Mutating a minibinder against an NADP-dependent oxidoreductase domain

The target is an NADP-dependent oxidoreductase domain-containing protein from Eumetazoa. Its binding site consists mostly of loops and mixes aromatic side chains with glutamines and arginines. All structures and binding effects here are computed predictions, not measurements.

Target sequence: MEGGKAGSQHSVTLNNGVIIPLTGLGTFRLRGQETLYKAVDAALACGYRSFDTATVYQNEKDLGQALQQLLPRYGLNRGDVFITSKLAPSDLGEGTREACLRSIAELGCEYLDLYLIHWPGKQGRRSEDSRNAEAREISWKTMEDLYKSGLIKAIGVSNYTEKHLTQLLSFCHIVPAVLQVEFHPRLPQKSLLEFCRTNGIHFQAYSSLGCGELLSHEDVREVANKHGRTPSQILLQWALRQGVGVIPKSSDPKRIKENFAVWDFELSELQANKIKGDGKEKRYCWDPSEVA

Starting binder, 78 residues: MKNLSPEQKEIVAMMIEMVKKALKNSDDKKDKKILRKAIKEIENGGDLKEIVEKLAKIFPMLAYTLKIALDAFEAAAN

Co-folded model of the target and the binder:
């Protein structure tokens, strides 16, 4: 057991040898140069070294500018941080190469550490359209080429179900390094998590706080009080104790620091089960299960 | 026509481009008509939330990206 020291970065090794920090800063709904600068500054000061964005967040230029300005002030260079972006649904299929190059250019980051297919379907197509699977296949093969060229250090997927992963694994030459999906006590994704473990795919959670709704759940608050921690820290640790990465989003420096201080306590198995509540599942984001 | 902030106007233009990309990606004549109607409704100052909800019934991937823009539009109102 490695010590969970403040400022020390806990990480895992992906199936291709790339090292990814378990805690990253999510940037969903953060927009504007000043907002991104403030958030990135607070995150770097606490010890964050992983930043998650996407084409559809419309903040890649702002994030890139913030990193360009701030990394030297912390004595860091590009190789000291892990940058994730994601292929927009509008670019799925033949648009993949150009979309990736645009993300790299907007971020000003030279390469991506991780690039994800954001959703398993193409914008403008119905869920049941069988051409969604064809578009994913084209995108993955293109991403495999970009990986081999060195422009992307790891490739993965987001919002894939077990069905979608099974299809991908049937033809891929490079197994996805990461699956990023909604994951929290009200959506524990037990079967999908085990599928990823069996196939060597790192599991990364989004919406760990259930869009804020889980913060008010009494079981979460009771466990938080027992540890002298916040509900947010409890929910993040719940994922982390399972080897699942987290990417909490905040623009508030105090919250950013709080969300990083999740390594110096542990939930018991009883506590982890208690915060699942009555076992009723709740999904806060789009359900990809019907996408062909 | 509502009094939109400069940021809101930019987001509306972006939403129109998202639907135009979906239109370009669609092969189905009936789907193209639905997408063209949505573009006109957005251009004419229609209720963005209602338009996105209608599109979600048919084009969930488009609706996903539009909802991200809609959230930004609503945030820019204040």
């Amino acid at each position: 057991m490695e010590g969970g020291k403040a400022g020390s970065q806990h990480s895992v090794t992906l199936n291709n040898g790339v090292i990814i920090p378990l805690t990253g800063l999510g940037t969903f709904r953060l927009r504007g140069q000043e907002t991104l600068y403030k958030a990135v500054d607070a995150a770097l000061a606490c010890g964050y070294r992983s930043f998650d964005t996407a084409t559809v967040y419309q903040n890649e230029k702002d994030l890139g500018q913030a990193l360009q300005q701030l990394l030297p002030r912390y004595g860091l260079n590009r190789g000291d941080v892990f940058i994730t972006s994601k292929l927009a649904p509008s670019d799925l299929g033949e648009g993949t190469r150009e979309a990736c190059l645009r993300s790299i250019a907007e971020l000003g980051c030279e390469y991506l550490d991780l690039y994800l297919i954001h959703w398993p379907g193409k914008q403008g197509r119905r869920s049941e359209d069988s051409r969604n699977a064809e578009a994913r296949e084209i995108s993955w093969k293109t991403m495999e080429d970009l990986y081999k060229s060195g422009l992307i250090k790891a490739i993965g997927v987001s919002n894939y179900t077990e069905k979608h992963l099974t299809q991908l694994l049937s033809f891929c030459h490079i197994v996805p390094a990461v699956l990023q999906v909604e994951f929290h006590p009200r959506l524990p994704q037990k079967s999908l998590l085990e599928f990823c473990r069996t196939n060597g795919i790192h599991f990364q959670a989004y919406s760990s706080l259930g869009c804020g709704e889980l913060l008010s759940h009494e079981d979460v608050r009771e466990v938080a009080n027992k540890h002298g921690r916040t509900p947010s820290q409890i929910l993040l640790q719940w994922a982390l104790r399972q080897g699942v990465g987290v990417i909490p989003k905040s623009s508030d420096p105090k919250r950013i620091k709080e969300n990083f201080a999740v390594w110096d306590f542990e939930l018991s198995e009883l506590q982890a089960n208690k915060i699942k509540g009555d076992g009723k599942e709740k999904r806060y984001c789009w359900d990809p299960s019907e996408v062909a | 026509m509502k009094n939109l902030s400069p940021e809101q106007k930019e987001i509306v233009a972006m939403m129109i481009e998202m639907v135009k990309k979906a239109l370009k990606n669609s092969d189905d004549k009936k789907d193209k008509k639905i997408l063209r109607k949505a573009i006109k409704e957005i251009e004419n100052g229609g209720d963005l939330k209602e338009i996105v909800e209608k599109l979600a019934k048919i084009f969930p991937m488009l609706a996903y990206t539009l909802k991200i823009a809609l959230d930004a539009f609503e945030a820019a109102a204040n």

Each mutant is made from the current lead, the best design so far, and compared with it. Mutations are always in the binder.

Problem: Is binding lost with Y64F?

Solution: No, predicted binding is preserved, and the current lead stays. On helix 4, tyrosine rests against target W119, while phenylalanine touches both W119 and W286. Binder I68 also picks up target Y57. The hydroxyl appears dispensable.

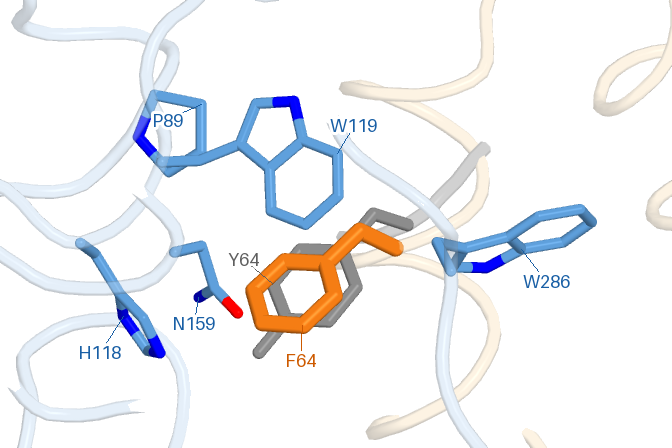
Y64F, with the old side chain gray, the new one orange, and target residues including W119 and W286 blue. In every panel, a dashed line is a polar contact in that particular model; only those that persist from model to model count as bonds in the text.

Problem: May I ask whether N25S reduces the binder's hold?

Solution: No, the modelled hold is about the same, and serine is not kept. This helix 1 asparagine contacts target K122 and hydrogen-bonds to the Q123 backbone. The shorter serine only grazes that loop, so the bond seems to contribute little.

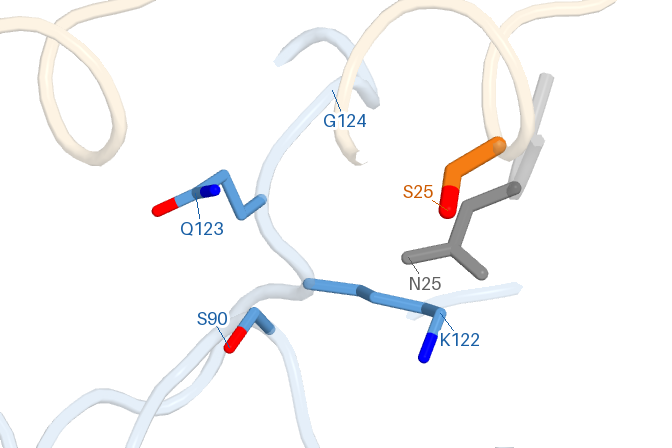
N25S beside target K122 and Q123.

Problem: Could I58V with I68K cost the binder some grip?

Solution: Yes, the predicted grip loosens sharply, and both are dropped. I58 on helix 3 only brushes target R126, whereas I68 on helix 4 sits against F28 and V56. The mutant cannot be placed reliably. A charge on that hydrophobic patch is the likelier culprit, though neither mutation is tested alone.

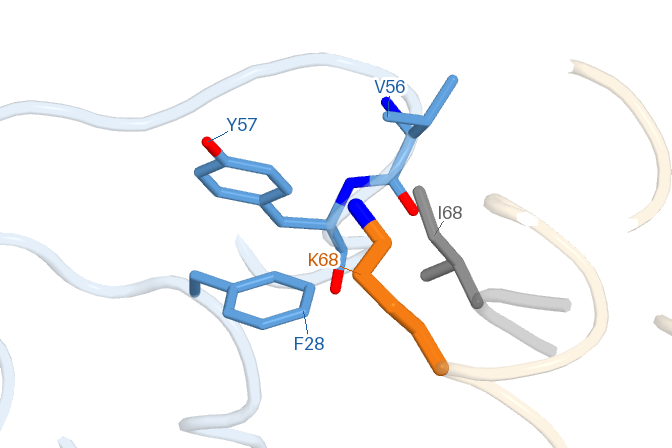
I68K beside target F28, V56 and Y57.

Problem: Would the L62F mutant bind more weakly than the current lead, or more strongly?

Solution: More weakly, the prediction says, so leucine stays. L62 on helix 4 lies against target Q123. With phenylalanine the binding arrangement becomes uncertain, perhaps because a rigid ring fits poorly there.

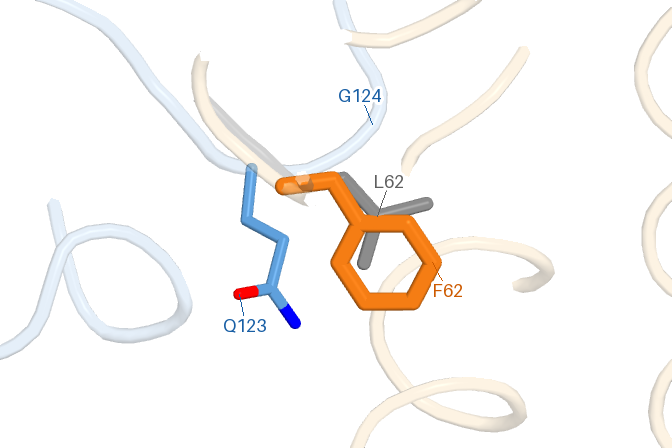
L62F beside target Q123 and G124.

Problem: Does M14Y with P60M damage binding?

Solution: It doesn't; computed binding is stable, and neither is kept. On helix 1, tyrosine meets target Q58 as methionine does. On helix 4, M60 retains proline's contact with target W286 and adds W119, without evident benefit to the pair.

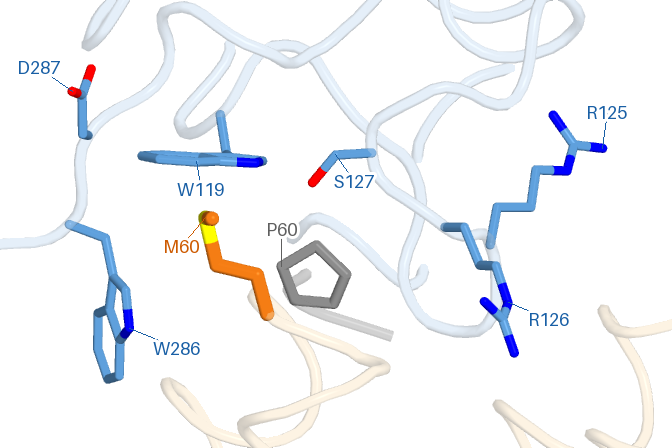
P60M beside target W119 and W286.

Problem: Is binding lost with F59T and M61T together?

Solution: Yes, predicted binding declines steeply, and both are discarded. The binder's loop residue F59 covers target G124, while M61 on helix 4 nestles among target W119, G121, K122 and W286. No dependable complex emerges for the mutant. Short, polar threonines probably cannot replace that packing, although the blame cannot be divided.

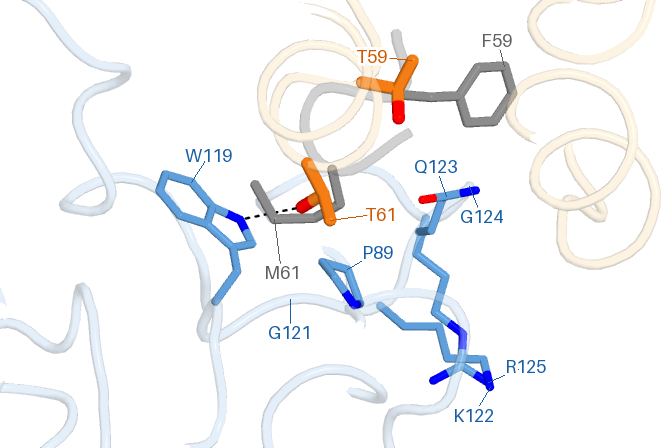
F59T and M61T beside target W119, G121, K122 and G124.

Problem: Does M18E with A72E reduce how well the binder holds on?

Solution: No, the expected hold is essentially unaffected, and the current lead stands. M18 on helix 1 hydrogen-bonds through its backbone to target Q123, and A72 on helix 4 touches R31. In the mutant, E18 merely skims target S90 and Q123, and E72 skims R29 and R31.

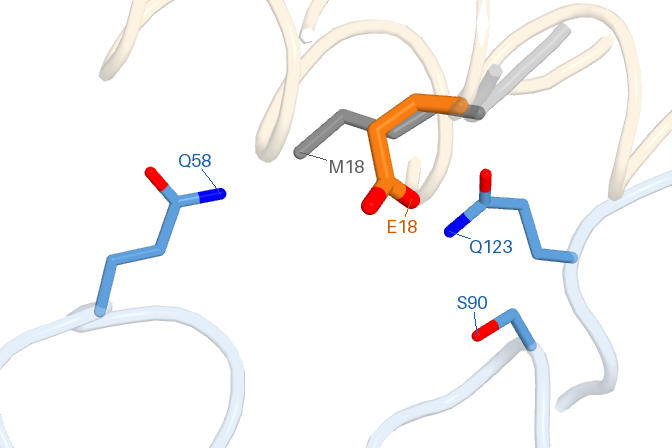
M18E beside target Q58, S90 and Q123.

Problem: Could E7K with D71E loosen the grip?

Solution: No, the modelled grip stays as before, and neither carries forward. Position 7 on helix 1 goes from a glancing contact with target R31 to no consistent contact. On helix 4, E71 preserves the salt bridge to target R29 and adds packing, suggesting that either acid serves.

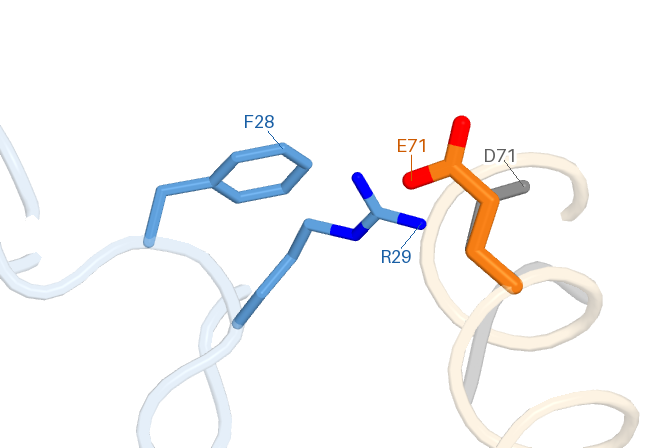
D71E beside target F28 and R29.

Problem: Would the L62Y mutant be a weaker binder than the current lead, or a stronger one?

Solution: Far weaker, by prediction, so it is set aside. Leucine's contact with target Q123 gives way to an unresolved arrangement. Together with the phenylalanine result, this suggests that the spot suits aromatic rings poorly.

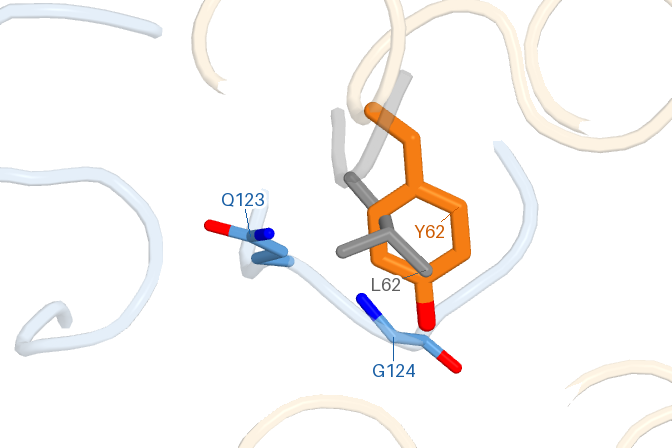
L62Y beside target Q123 and G124.

Problem: Does Y64I with A72E damage binding?

Solution: It doesn't; computed binding improves, and this mutant becomes the current lead. I64 touches target W119 and W286, where tyrosine meets only W119, and E72 retains alanine's contact with R31. A branched aliphatic side chain may fit the tryptophans better, but phenylalanine reaches both without a gain, so contacts alone don't explain it.

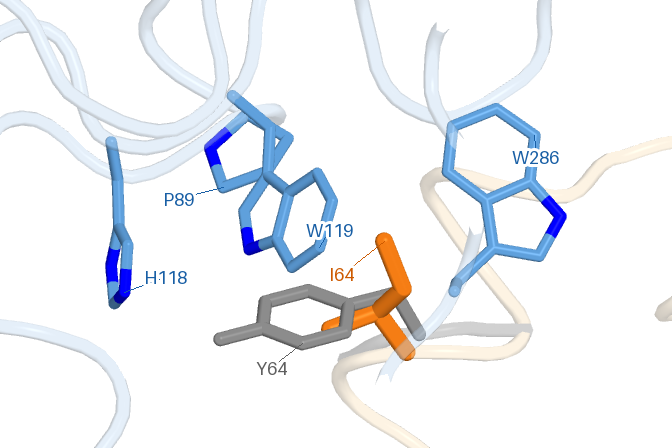
Y64I beside target W119 and W286.

Problem: Is binding lost when M18E alone is added to the current lead?

Solution: No, predicted binding strengthens, and E18 is kept. Glutamate retains the backbone hydrogen bond to target Q123 and adds one from its side chain, which plausibly outweighs binder T65 losing touch with target V56. That extra bond is absent from the earlier M18E double mutant, so context may matter.

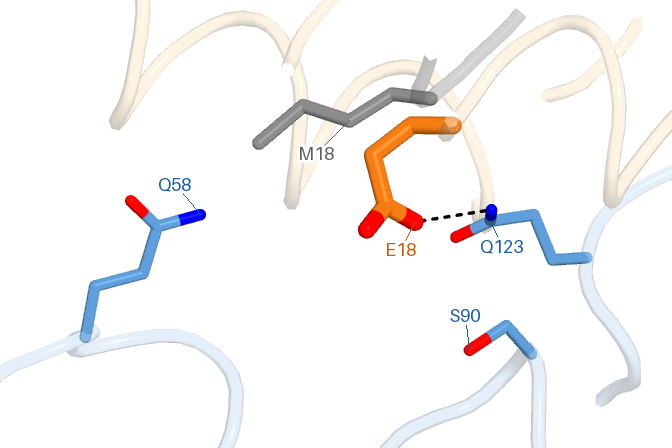
M18E beside target Q58, S90 and Q123.

Problem: May I ask whether L62E reduces the hold on the target?

Solution: Yes, the modelled hold is greatly reduced, and leucine remains. Glutamate still meets target Q123 and even hydrogen-bonds to the G124 backbone. However, binder K21 loses target S90, and binder N25 loses its bond to Q123. Tucking a charge into the interface may cost more than the new bond repays.

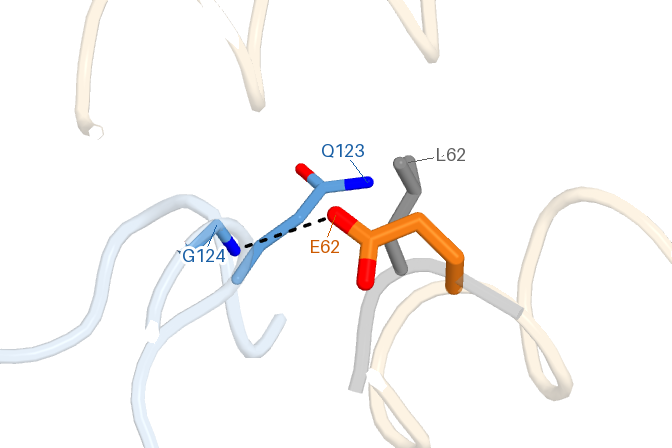
L62E beside target Q123 and G124.

Problem: Could A22Q cost the binder some of its grip?

Solution: Yes, the predicted grip loosens severely, so alanine stays. A22 on helix 1 sets its methyl group against target Q123. The mutant has no trustworthy bound structure, perhaps because glutamine needs more room than the loop allows.

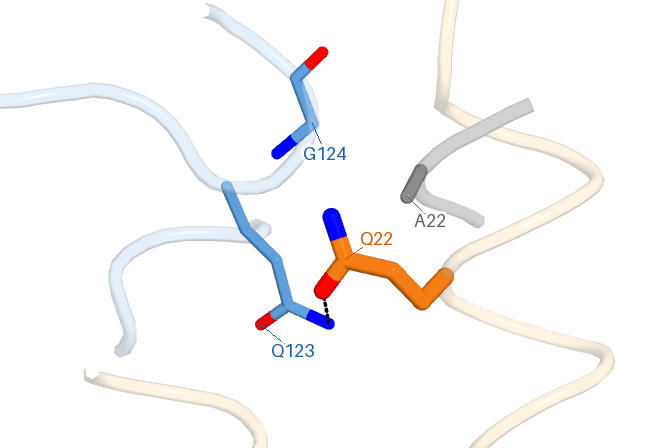
A22Q beside target Q123 and G124.

Problem: Would the E72A mutant bind more weakly than the current lead, or more strongly?

Solution: More strongly, by prediction, and it takes the lead. Both residues rest against target R31, so the contacts offer no clear explanation. Glutamate forms no salt bridge there and may shed water for little return. The result points to Y64I as the source of the earlier pair's gain.

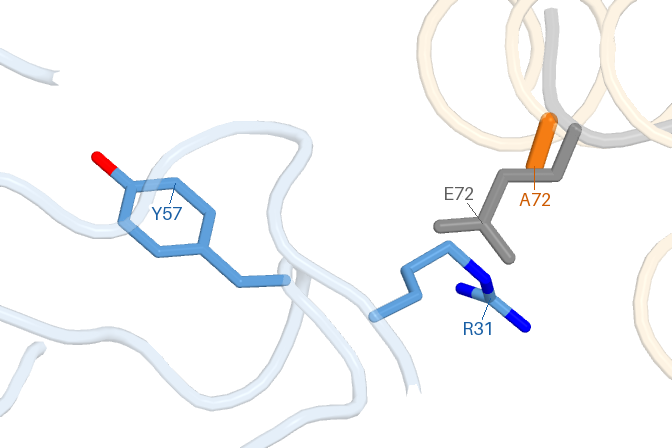
E72A beside target R31 and Y57.

This last mutant is the best overall. It differs from the start by M18E and Y64I, has a confidently modelled interface, and is predicted to bind far better.

Final binder: MKNLSPEQKEIVAMMIEEVKKALKNSDDKKDKKILRKAIKEIENGGDLKEIVEKLAKIFPMLAITLKIALDAFEAAAN

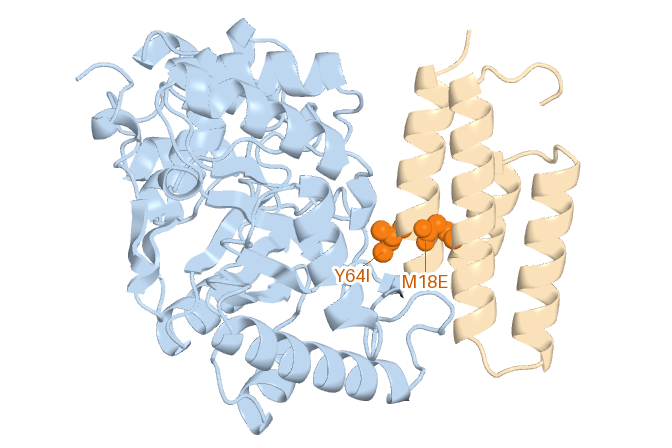
The final complex, with the target pale blue, the binder pale orange, and the M18E and Y64I side chains as orange spheres.

The predictions favor a binder that lays hydrophobic side chains along helix 4: methionine at 61 and isoleucine at 64 against target W119 and W286, and isoleucine at 68 against F28 and V56, with nearby binder F59 covering target G124. They also favor surrounding target Q123 with a small alanine at 22, leucine at 62, and hydrogen bonds from binder E18 and T65. Binder D27, D31 and D71 pair with target R131, R126 and R29, respectively.

Binder positions 7, 14, 25, 60 and 71 tolerate the substitutions tried, while alanine is favored over glutamate at 72 despite the neighboring arginine. The changes to avoid are rings or a negative charge at 62, a bulkier residue such as glutamine at 22 and, on the evidence of double mutants only, lysine at 68 or threonines at 59 and 61.